The site on Nephrocystin 1 posed a problem of mixed chemistry: its helices set nonpolar side chains among charged and polar ones, beside a loop rich in phenylalanine. A binder had to cover greasy surface without stranding polar groups away from water.

Target sequence: MLARRQRDPLQALRRRNQELKQQVDSLLSESQLKEALEPNKRQHIYQRCIQLKQAIDENKNALQKLSKADESAPVANYNQRKEEEHTLLDKLTQQLQGLAVTISRENITEYASFLPFFFLF

Starting nanobody: QVQLVESGGGLVQPGGSLRLSCVASGFSSSSIFSSGWGWFRQAPGKEREGLSRISDSYKATTSYSDSVKGRFTISRDNAKNTVYLQMNSLKPEDTAVYYCAREAILIPSGGEQYYWGQGTQVTVSS

This is the structural model for those sequences.
Amino acid sequence: MLARRQRDPLQALRRRNQELKQQVDSLLSESQLKEALEPNKRQHIYQRCIQLKQAIDENKNALQKLSKADESAPVANYNQRKEEEHTLLDKLTQQLQGLAVTISRENITEYASFLPFFFLF
Amino acid sequence: QVQLVESGGGLVQPGGSLRLSCVASGFSSSSIFSSGWGWFRQAPGKEREGLSRISDSYKATTSYSDSVKGRFTISRDNAKNTVYLQMNSLKPEDTAVYYCAREAILIPSGGEQYYWGQGTQVTVSS
């Protein structure tokens, strides 16, 4: 008889998200160094942005699949915990987007202000 | 290749309702950062008008032009790569071709790109 291993799928995703956060933080720190202005270093940082963005998207999808149908192992504040992980992934996405814009367009950090003009007008 | 396809347009009487849908495809490329969706419209002889925006963030933020605030509601379903526009209390002046737009940044070029659908006709007439 194999004992069923108790799992919290949200806990597993939370651990993966913390690993992603550490990698994003490390990349942001690397990007602030003066060497990051060199073309080879910028390309390296850009490629890391894309890789991390892919990993974040995978975790967003996995987190979204944790629907209310996964209530078979409910814990207090389960939906609030899911929401916190979504918020973290959104923040990491925004940080990577800002970095990607910066290293692609050395003089431009206004990507967010460009979007509000959708409705001006 | 990125594509946006609108649907749900048609002929409706004043005071009626329609729900537009827009499905995006081709954004699986890792070189595209998307940030939100928008709905626009263009009546004959007029410039394209922005109506509503919804962000990609989990707690979506929305905004509306004064011309549609209170009557139109934007929403999305991330799992289906789809954005919606619920249009209520329609008026003849809402007659236009309606377009969805996807806000994206192409990397490494760094260029900001707005991807547009082909449009769907909405006609409000008695």
């Amino acid at each position: 008889m194999l004992a069923r291993r108790q799992r919290d799928p949200l806990q597993a995703l939370r651990r993966r998200n913390q690993e992603l956060k550490q990698q994003v933080d490390s990349l942001l720190s690397e990007s602030q160094l003066k060497e990051a202005l060199e073309p080879n270093k910028r390309q390296h940082i850009y490629q890391r942005c894309i890789q991390l963005k892919q990993a974040i998207d995978e975790n967003k999808n996995a987190l979204q699949k944790l629907s209310k149908a996964d209530e078979s192992a409910p814990v207090a504040n389960y939906n609030q915990r899911k929401e916190e992980e979504h918020t973290l992934l959104d923040k990491l996405t925004q940080q990577l987007q800002g970095l990607a814009v910066t290293i692609s367009r050395e003089n431009i950090t206004e990507y967010a202000s460009f979007l509000p003009f959708f409705f001006l007008f | 290749q990125v594509q946006l396809v609108e649907s749900g347009g048609g002929l409706v009487q004043p005071g009626g309702s329609l729900r537009l849908s827009c499905v995006a495809s081709g954004f699986s490329s890792s070189s595209i950062f998307s940030s939100g969706w928008g709905w626009f419209r263009q009546a004959p002889g007029k410039e394209r008008e922005g109506l509503s925006r919804i962000s990609d963030s989990y707690k979506a933020t929305t905004s509306y032009s004064d011309s549609v605030k209170g009557r139109f509601t934007i929403s999305r379903d991330n799992a289906k790569n789809t954005v919606y526009l619920q249009m209520n209390s329609l008026k003849p002046e809402d007659t236009a071709v309606y377009y969805c737009a996807r806000e994206a940044i192409l990397i490494p070029s760094g260029g900001e790109q707005y991807y547009w659908g082909q449009g769907t006709q909405v006609t409000v007439s008695s």

No experiment stands behind these structures or outcomes; all are computed predictions. Numbering is sequential along each chain, and CDR1 to CDR3 are the nanobody's binding loops. At each step a script changed the best design so far, called the reference.

## Step 1: Positions 108 and 112

CDR3 received glutamate in place of Pro108 and methionine in place of Glu112, whose contacts were unknown because the starting design could not be placed reliably. Predicted binding improved, and the variant became the reference. Met112 lay against target Phe114, while Glu108 grazed the helices. Either might have helped settle the loop.

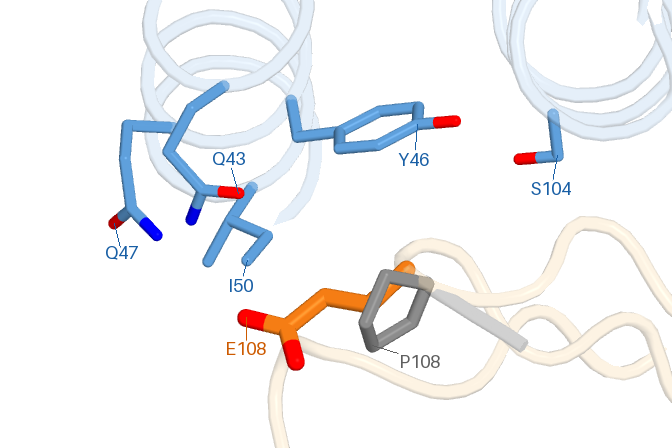
Glutamate (orange) in place of Pro108 (gray), with target Gln43, Tyr46, Gln47, Ile50 and Ser104 (blue). Each close-up shows one of several predicted models, with close polar atoms joined by dashes; the text goes by what most predictions agree on, which may be fewer bonds.

## Step 2: Positions 34, 107 and 112

This step put proline in place of Ser34, leucine in place of Ile107 and glutamate in place of Met112. On the target, Ser34 had grazed Gln97, Ile107 had covered Cys49, Ile50 and Ala100, and Met112 had met Phe114. In predicted binding, this was a long way back from the reference. No dependable pose emerged; perhaps the helical patch needed isoleucine's shape.

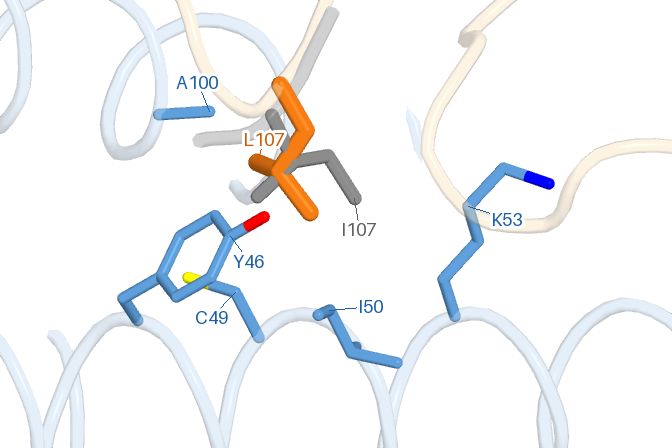
Leucine in place of Ile107, with target Cys49, Ile50 and Ala100.

## Step 3: Positions 30 and 109

Lysine stood in place of Ser30, which had brushed target Ile50, Lys53 and Gln54, and valine in place of Ser109, which had brushed target Ser104. Computed affinity fell below the reference's. Placement was uncertain, though repulsion from target Lys53 was plausible.

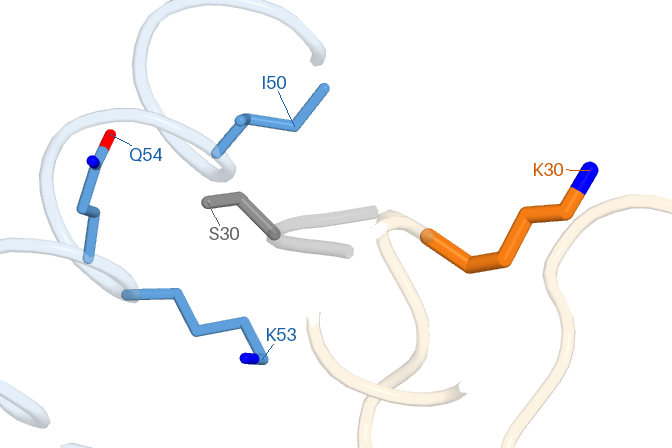
Lysine in place of Ser30, overlaid on the earlier pose, with target Ile50, Lys53 and Gln54.

## Step 4: Positions 38 and 103

The changes were aspartate in place of Gly38, which lacked steady contacts, and arginine in place of Glu103, which had adjoined target Phe118. This variant was predicted to bind less tightly than the reference. Its pose was unresolved; the larger, charged side chains may have disturbed the binder's loops.

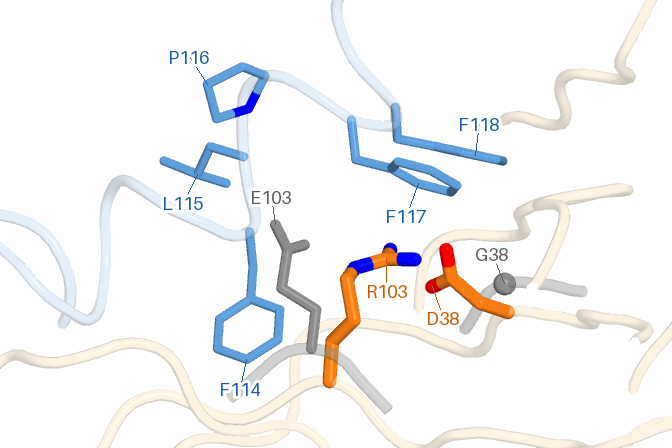
Arginine in place of Glu103 and aspartate in place of Gly38, with target Phe114 through Phe118.

## Step 5: Positions 30, 53 and 58

Aspartate came in place of the lightly engaged Ser30, glutamine in place of Arg53 and arginine in place of Tyr58. In CDR2, Arg53 had leaned on target Phe117 and Phe118, and Tyr58 on target Glu83 and His86, with a backbone hydrogen bond to Asp90. Modelled association was strongly disfavored relative to the reference. No reliable pose remained, possibly through lost CDR2 packing.

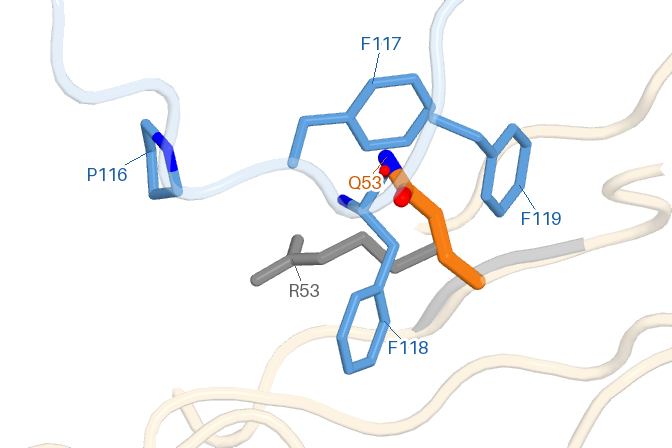
Glutamine in place of Arg53, overlaid on the earlier pose, with target Pro116 through Phe119.

## Step 6: Positions 53, 58 and 109

The same CDR2 contact residues changed, with asparagine in place of Arg53 and arginine in place of Tyr58, alongside glycine in place of Ser109, near target Ser104. Against the reference, the prediction was worse. The complex was again ill defined; asparagine may have been too short to reach the phenylalanines.

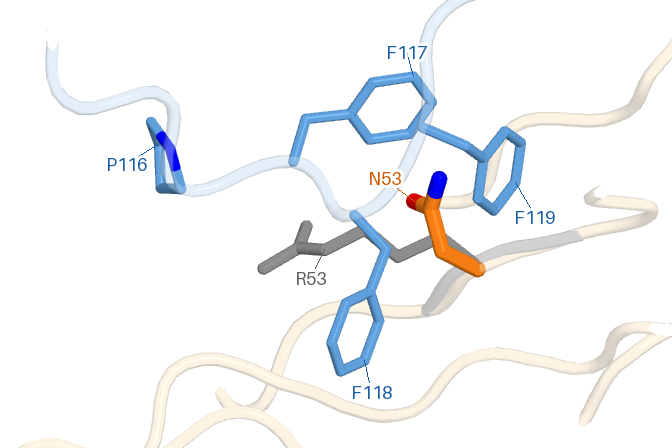
Asparagine in place of Arg53, overlaid on the earlier pose, with target Pro116 through Phe119.

## Step 7: Positions 30, 111 and 112

Arginine in place of Ser30 accompanied tyrosine in place of Gly111 and aspartate in place of Met112. The old residues had bordered target Lys53, Arg105 and Phe114, respectively. For predicted binding, this was a setback from the reference. Without a trustworthy pose, contacts could not explain it.

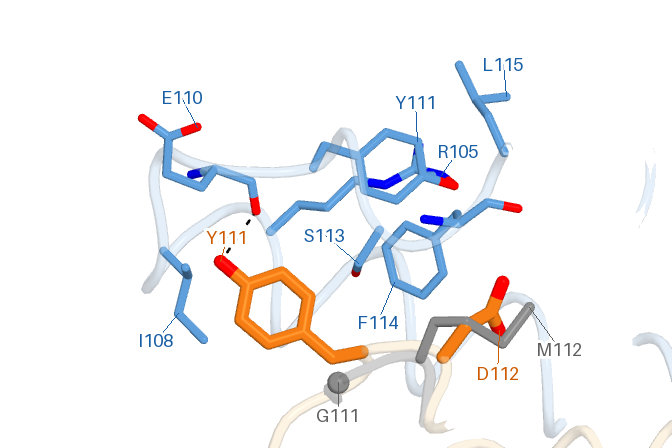
Aspartate in place of Met112 and tyrosine in place of Gly111, with target Arg105 and Phe114.

## Step 8: Positions 35, 109 and 112

This step put proline in place of Ser35, threonine in place of Ser109 and glutamate in place of Met112. The serines had skimmed target Gln97 and Ser104, and methionine had covered target Phe114. Expected affinity stood far above that of the reference, which this variant replaced.

Binder Pro35 and Ile105 now pressed on target Phe118, and Glu112 on target Val101, Phe117 and Phe118; Thr109 made only light contact. Enclosing Phe118 probably helped, but no change could be credited alone, and Glu112 had also appeared in poorer designs.

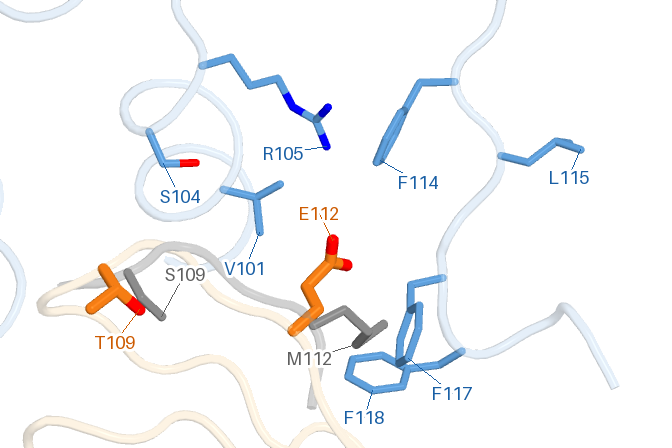
Glutamate in place of Met112 and threonine in place of Ser109, with target Val101, Ser104, Phe117 and Phe118.

## Step 9: Positions 108 and 112

Proline returned in place of Glu108, which had grazed target Tyr46 and Ile50, with arginine in place of Glu112, the partner of target Val101, Phe117 and Phe118. The variant was modelled as binding far less tightly than the reference. The pose shifted: Arg112 met target Phe119, and binder Arg53 reached target Phe118. Binder Pro35 and Ile105 left that ring and Phe33 left target Cys49, losses that likely outweighed the gains.

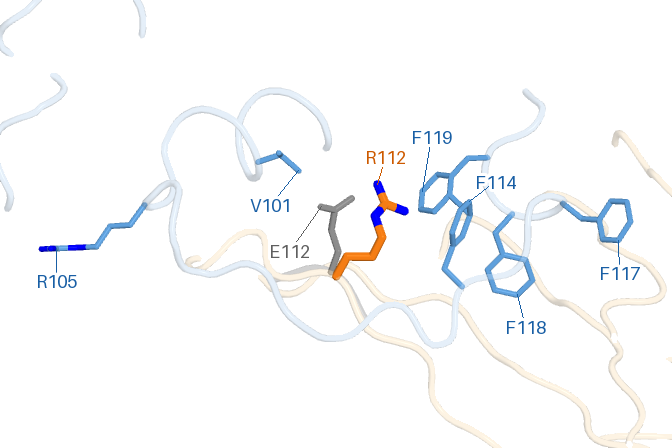
Arginine in place of Glu112, with target Val101, Arg105, Phe118 and Phe119.

## Step 10: Positions 107, 112 and 114

CDR3 took leucine in place of Ile107, aspartate in place of Glu112 and methionine in place of Tyr114. Ile107 had contacted target Tyr46, Cys49, Ile50 and Lys53; the others shared target Phe117 and Phe118. For this binder, computed association was heavily disfavored against the reference. It could not be placed confidently, suggesting that similar chemistry did not compensate for altered shape.

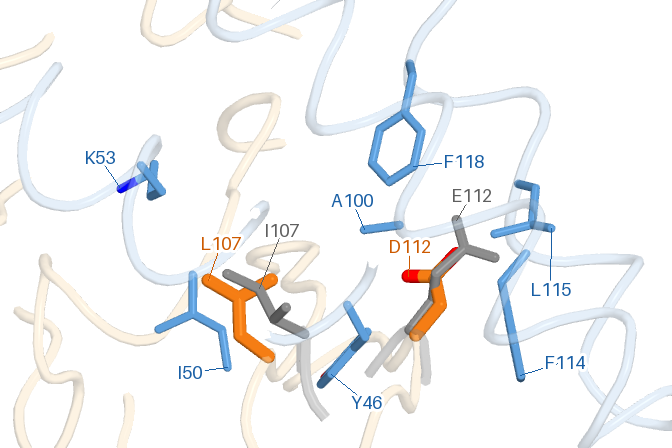
Leucine in place of Ile107 and aspartate in place of Glu112, with target Tyr46, Ile50 and Phe118.

## Step 11: Positions 34, 111 and 113

Leucine went in place of Ser34, glutamate in place of Gly111 and methionine in place of Gln113. Only Gln113 had touched the target, lightly, at Phe117 and Phe118. The prediction was better, making this the reference. Leu34 and Glu111 made no steady contact, and Met113 just reached target Phe118. The benefit may have been indirect: binder Glu108 gained a hydrogen bond to target Gln47 and packing against Ile50, although binder Ile107 left target Lys53.

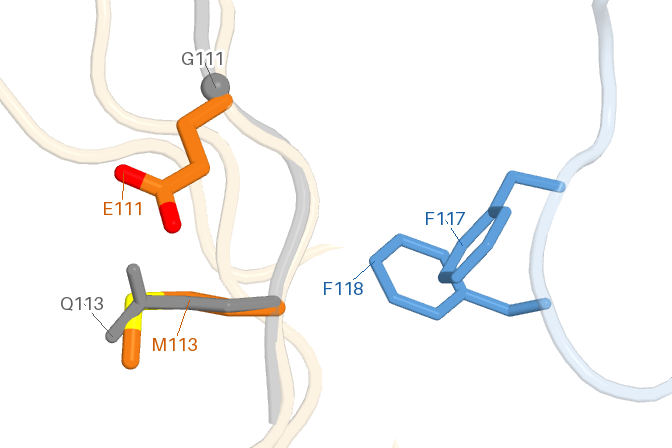
Methionine in place of Gln113 and glutamate in place of Gly111, with target Phe117 and Phe118.

## Step 12: Positions 38 and 109

Tyrosine stood in place of Gly38, which had no steady partner, and isoleucine in place of Thr109, which had made a backbone hydrogen bond to target Ser104. In modelled binding, this was a large loss relative to the reference. Tyr38 reached target Phe118, perhaps by crowding out binder Pro35, which lost that contact. Ile109 merely brushed target Tyr46, binder Arg53 left target Phe119, and binder Glu112 lost its salt bridge to target Arg105.

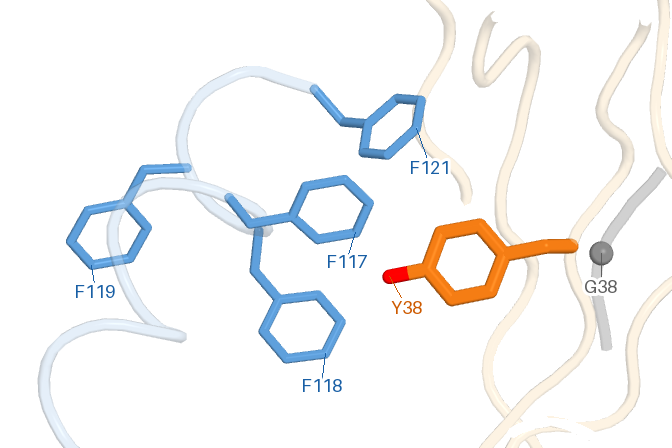
Tyrosine in place of Gly38, with target Phe117, Phe118, Phe119 and Phe121.

## Step 13: Positions 58 and 105

Arginine came in place of Tyr58, which had engaged target His86 and Asp90, and valine in place of Ile105, which had spanned target Gln97, Val101 and Phe118. Predicted affinity lay far below the reference's. Arg58 kept both partners, adding a salt bridge to target Glu83 and a hydrogen bond to His86, but Val105 lost target Val101. The added polar bonds apparently could not offset the smaller side chain or the missing ring.

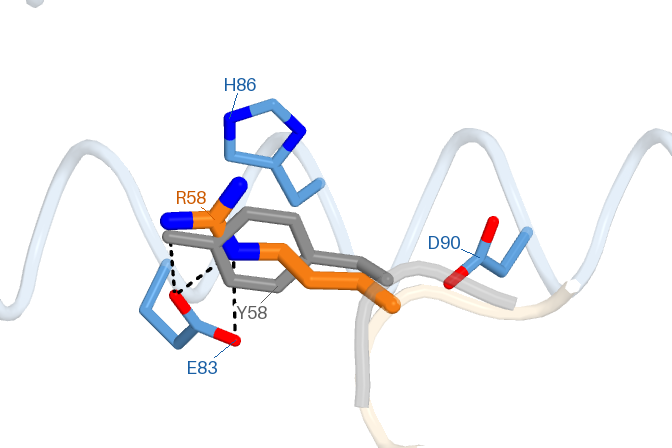
Arginine in place of Tyr58, with target Glu83, His86 and Asp90.

## Step 14: Positions 29, 103 and 104

The changes were aspartate in place of Ser29, methionine in place of Glu103 and tryptophan in place of Ala104. Ser29 had lacked steady contacts; Glu103 had rested on target Phe118, which Ala104 grazed. The variant was expected to bind much less tightly than the reference. Asp29 skimmed target Lys53, Met103 met target Phe119 and Trp104 found no steady partner. Added bulk may have distorted CDR3, since binder Glu112 and Tyr114 left target Phe117, and Pro35 left target Phe118.

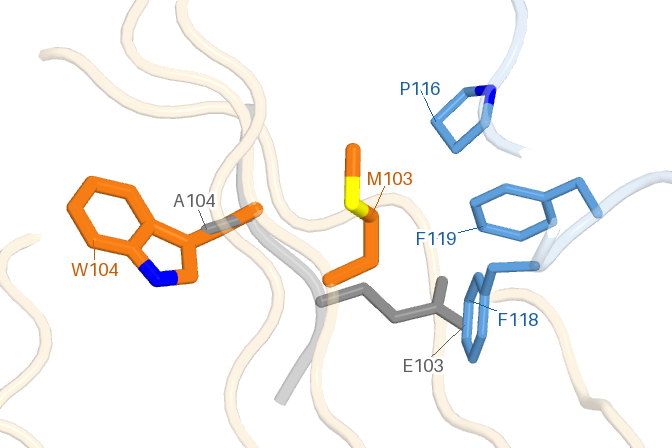
Methionine in place of Glu103 and tryptophan in place of Ala104, with target Pro116, Phe118 and Phe119.

## Step 15: Positions 59, 108 and 113

Glycine in place of Lys59 accompanied tyrosine in place of Glu108 and glutamine in place of Met113. Lys59 had formed a salt bridge with target Glu83, Glu108 had engaged target Gln47 and Ile50, and Met113 had brushed target Phe118. Predicted association was far less favorable than for the reference. Tyr108 kept both partners and added target Tyr46, but Gly59 only grazed target Asp90 and Gln113 lacked steady contact. Losing the salt bridge, and the hold of binder Pro35 and Glu112 on target Phe118, probably mattered more.

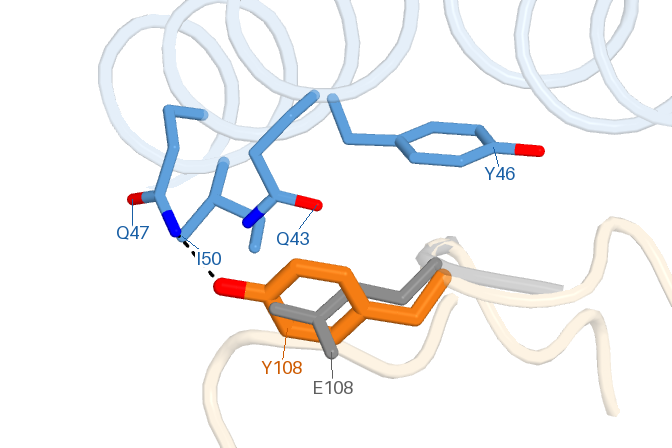
Tyrosine in place of Glu108, with target Gln43, Tyr46, Gln47 and Ile50.

## What the predictions favored

The best design came from step 11, with a confidently modelled interface and predicted binding far better than at the start.

Final sequence: QVQLVESGGGLVQPGGSLRLSCVASGFSSSSIFLPGWGWFRQAPGKEREGLSRISDSYKATTSYSDSVKGRFTISRDNAKNTVYLQMNSLKPEDTAVYYCAREAILIETGEEMYYWGQGTQVTVSS

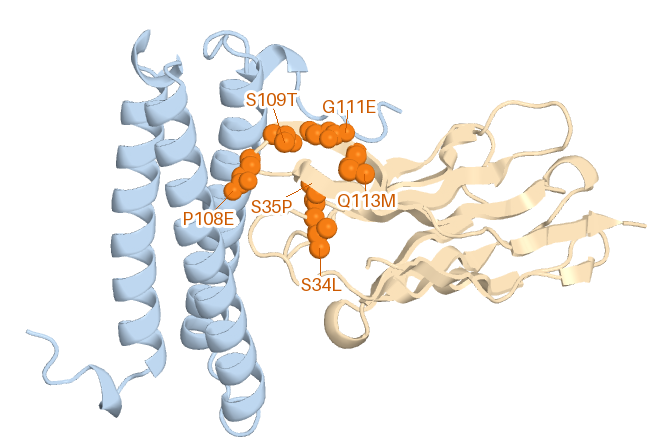
The final complex, with the target pale blue, the binder pale orange and side chains differing from the start as orange spheres.

The predictions favored surrounding the target's Phe117 to Phe119 with the rings and carbon chains of binder Pro35, Arg53, Glu103, Ile105, Glu112 and Tyr114. Along the helices they favored aromatic Phe33 and Tyr58 and branched, nonpolar Ile107. Polar anchors completed the interface: binder Lys59 and Glu112 paired with target Glu83 and Arg105, while binder Ser30, Glu108 and Thr109 hydrogen-bonded to target Gln54, Gln47 and Ser104.

Changes always came in groups, so individual verdicts remained tentative. Still, the predictions disfavored binders with charge at 30, bulk at 38 or 104, shorter side chains at 53, arginine at 58, leucine at 107, or aspartate or arginine at 112. Above all, they disfavored new contacts gained at the expense of the packing around target Phe118.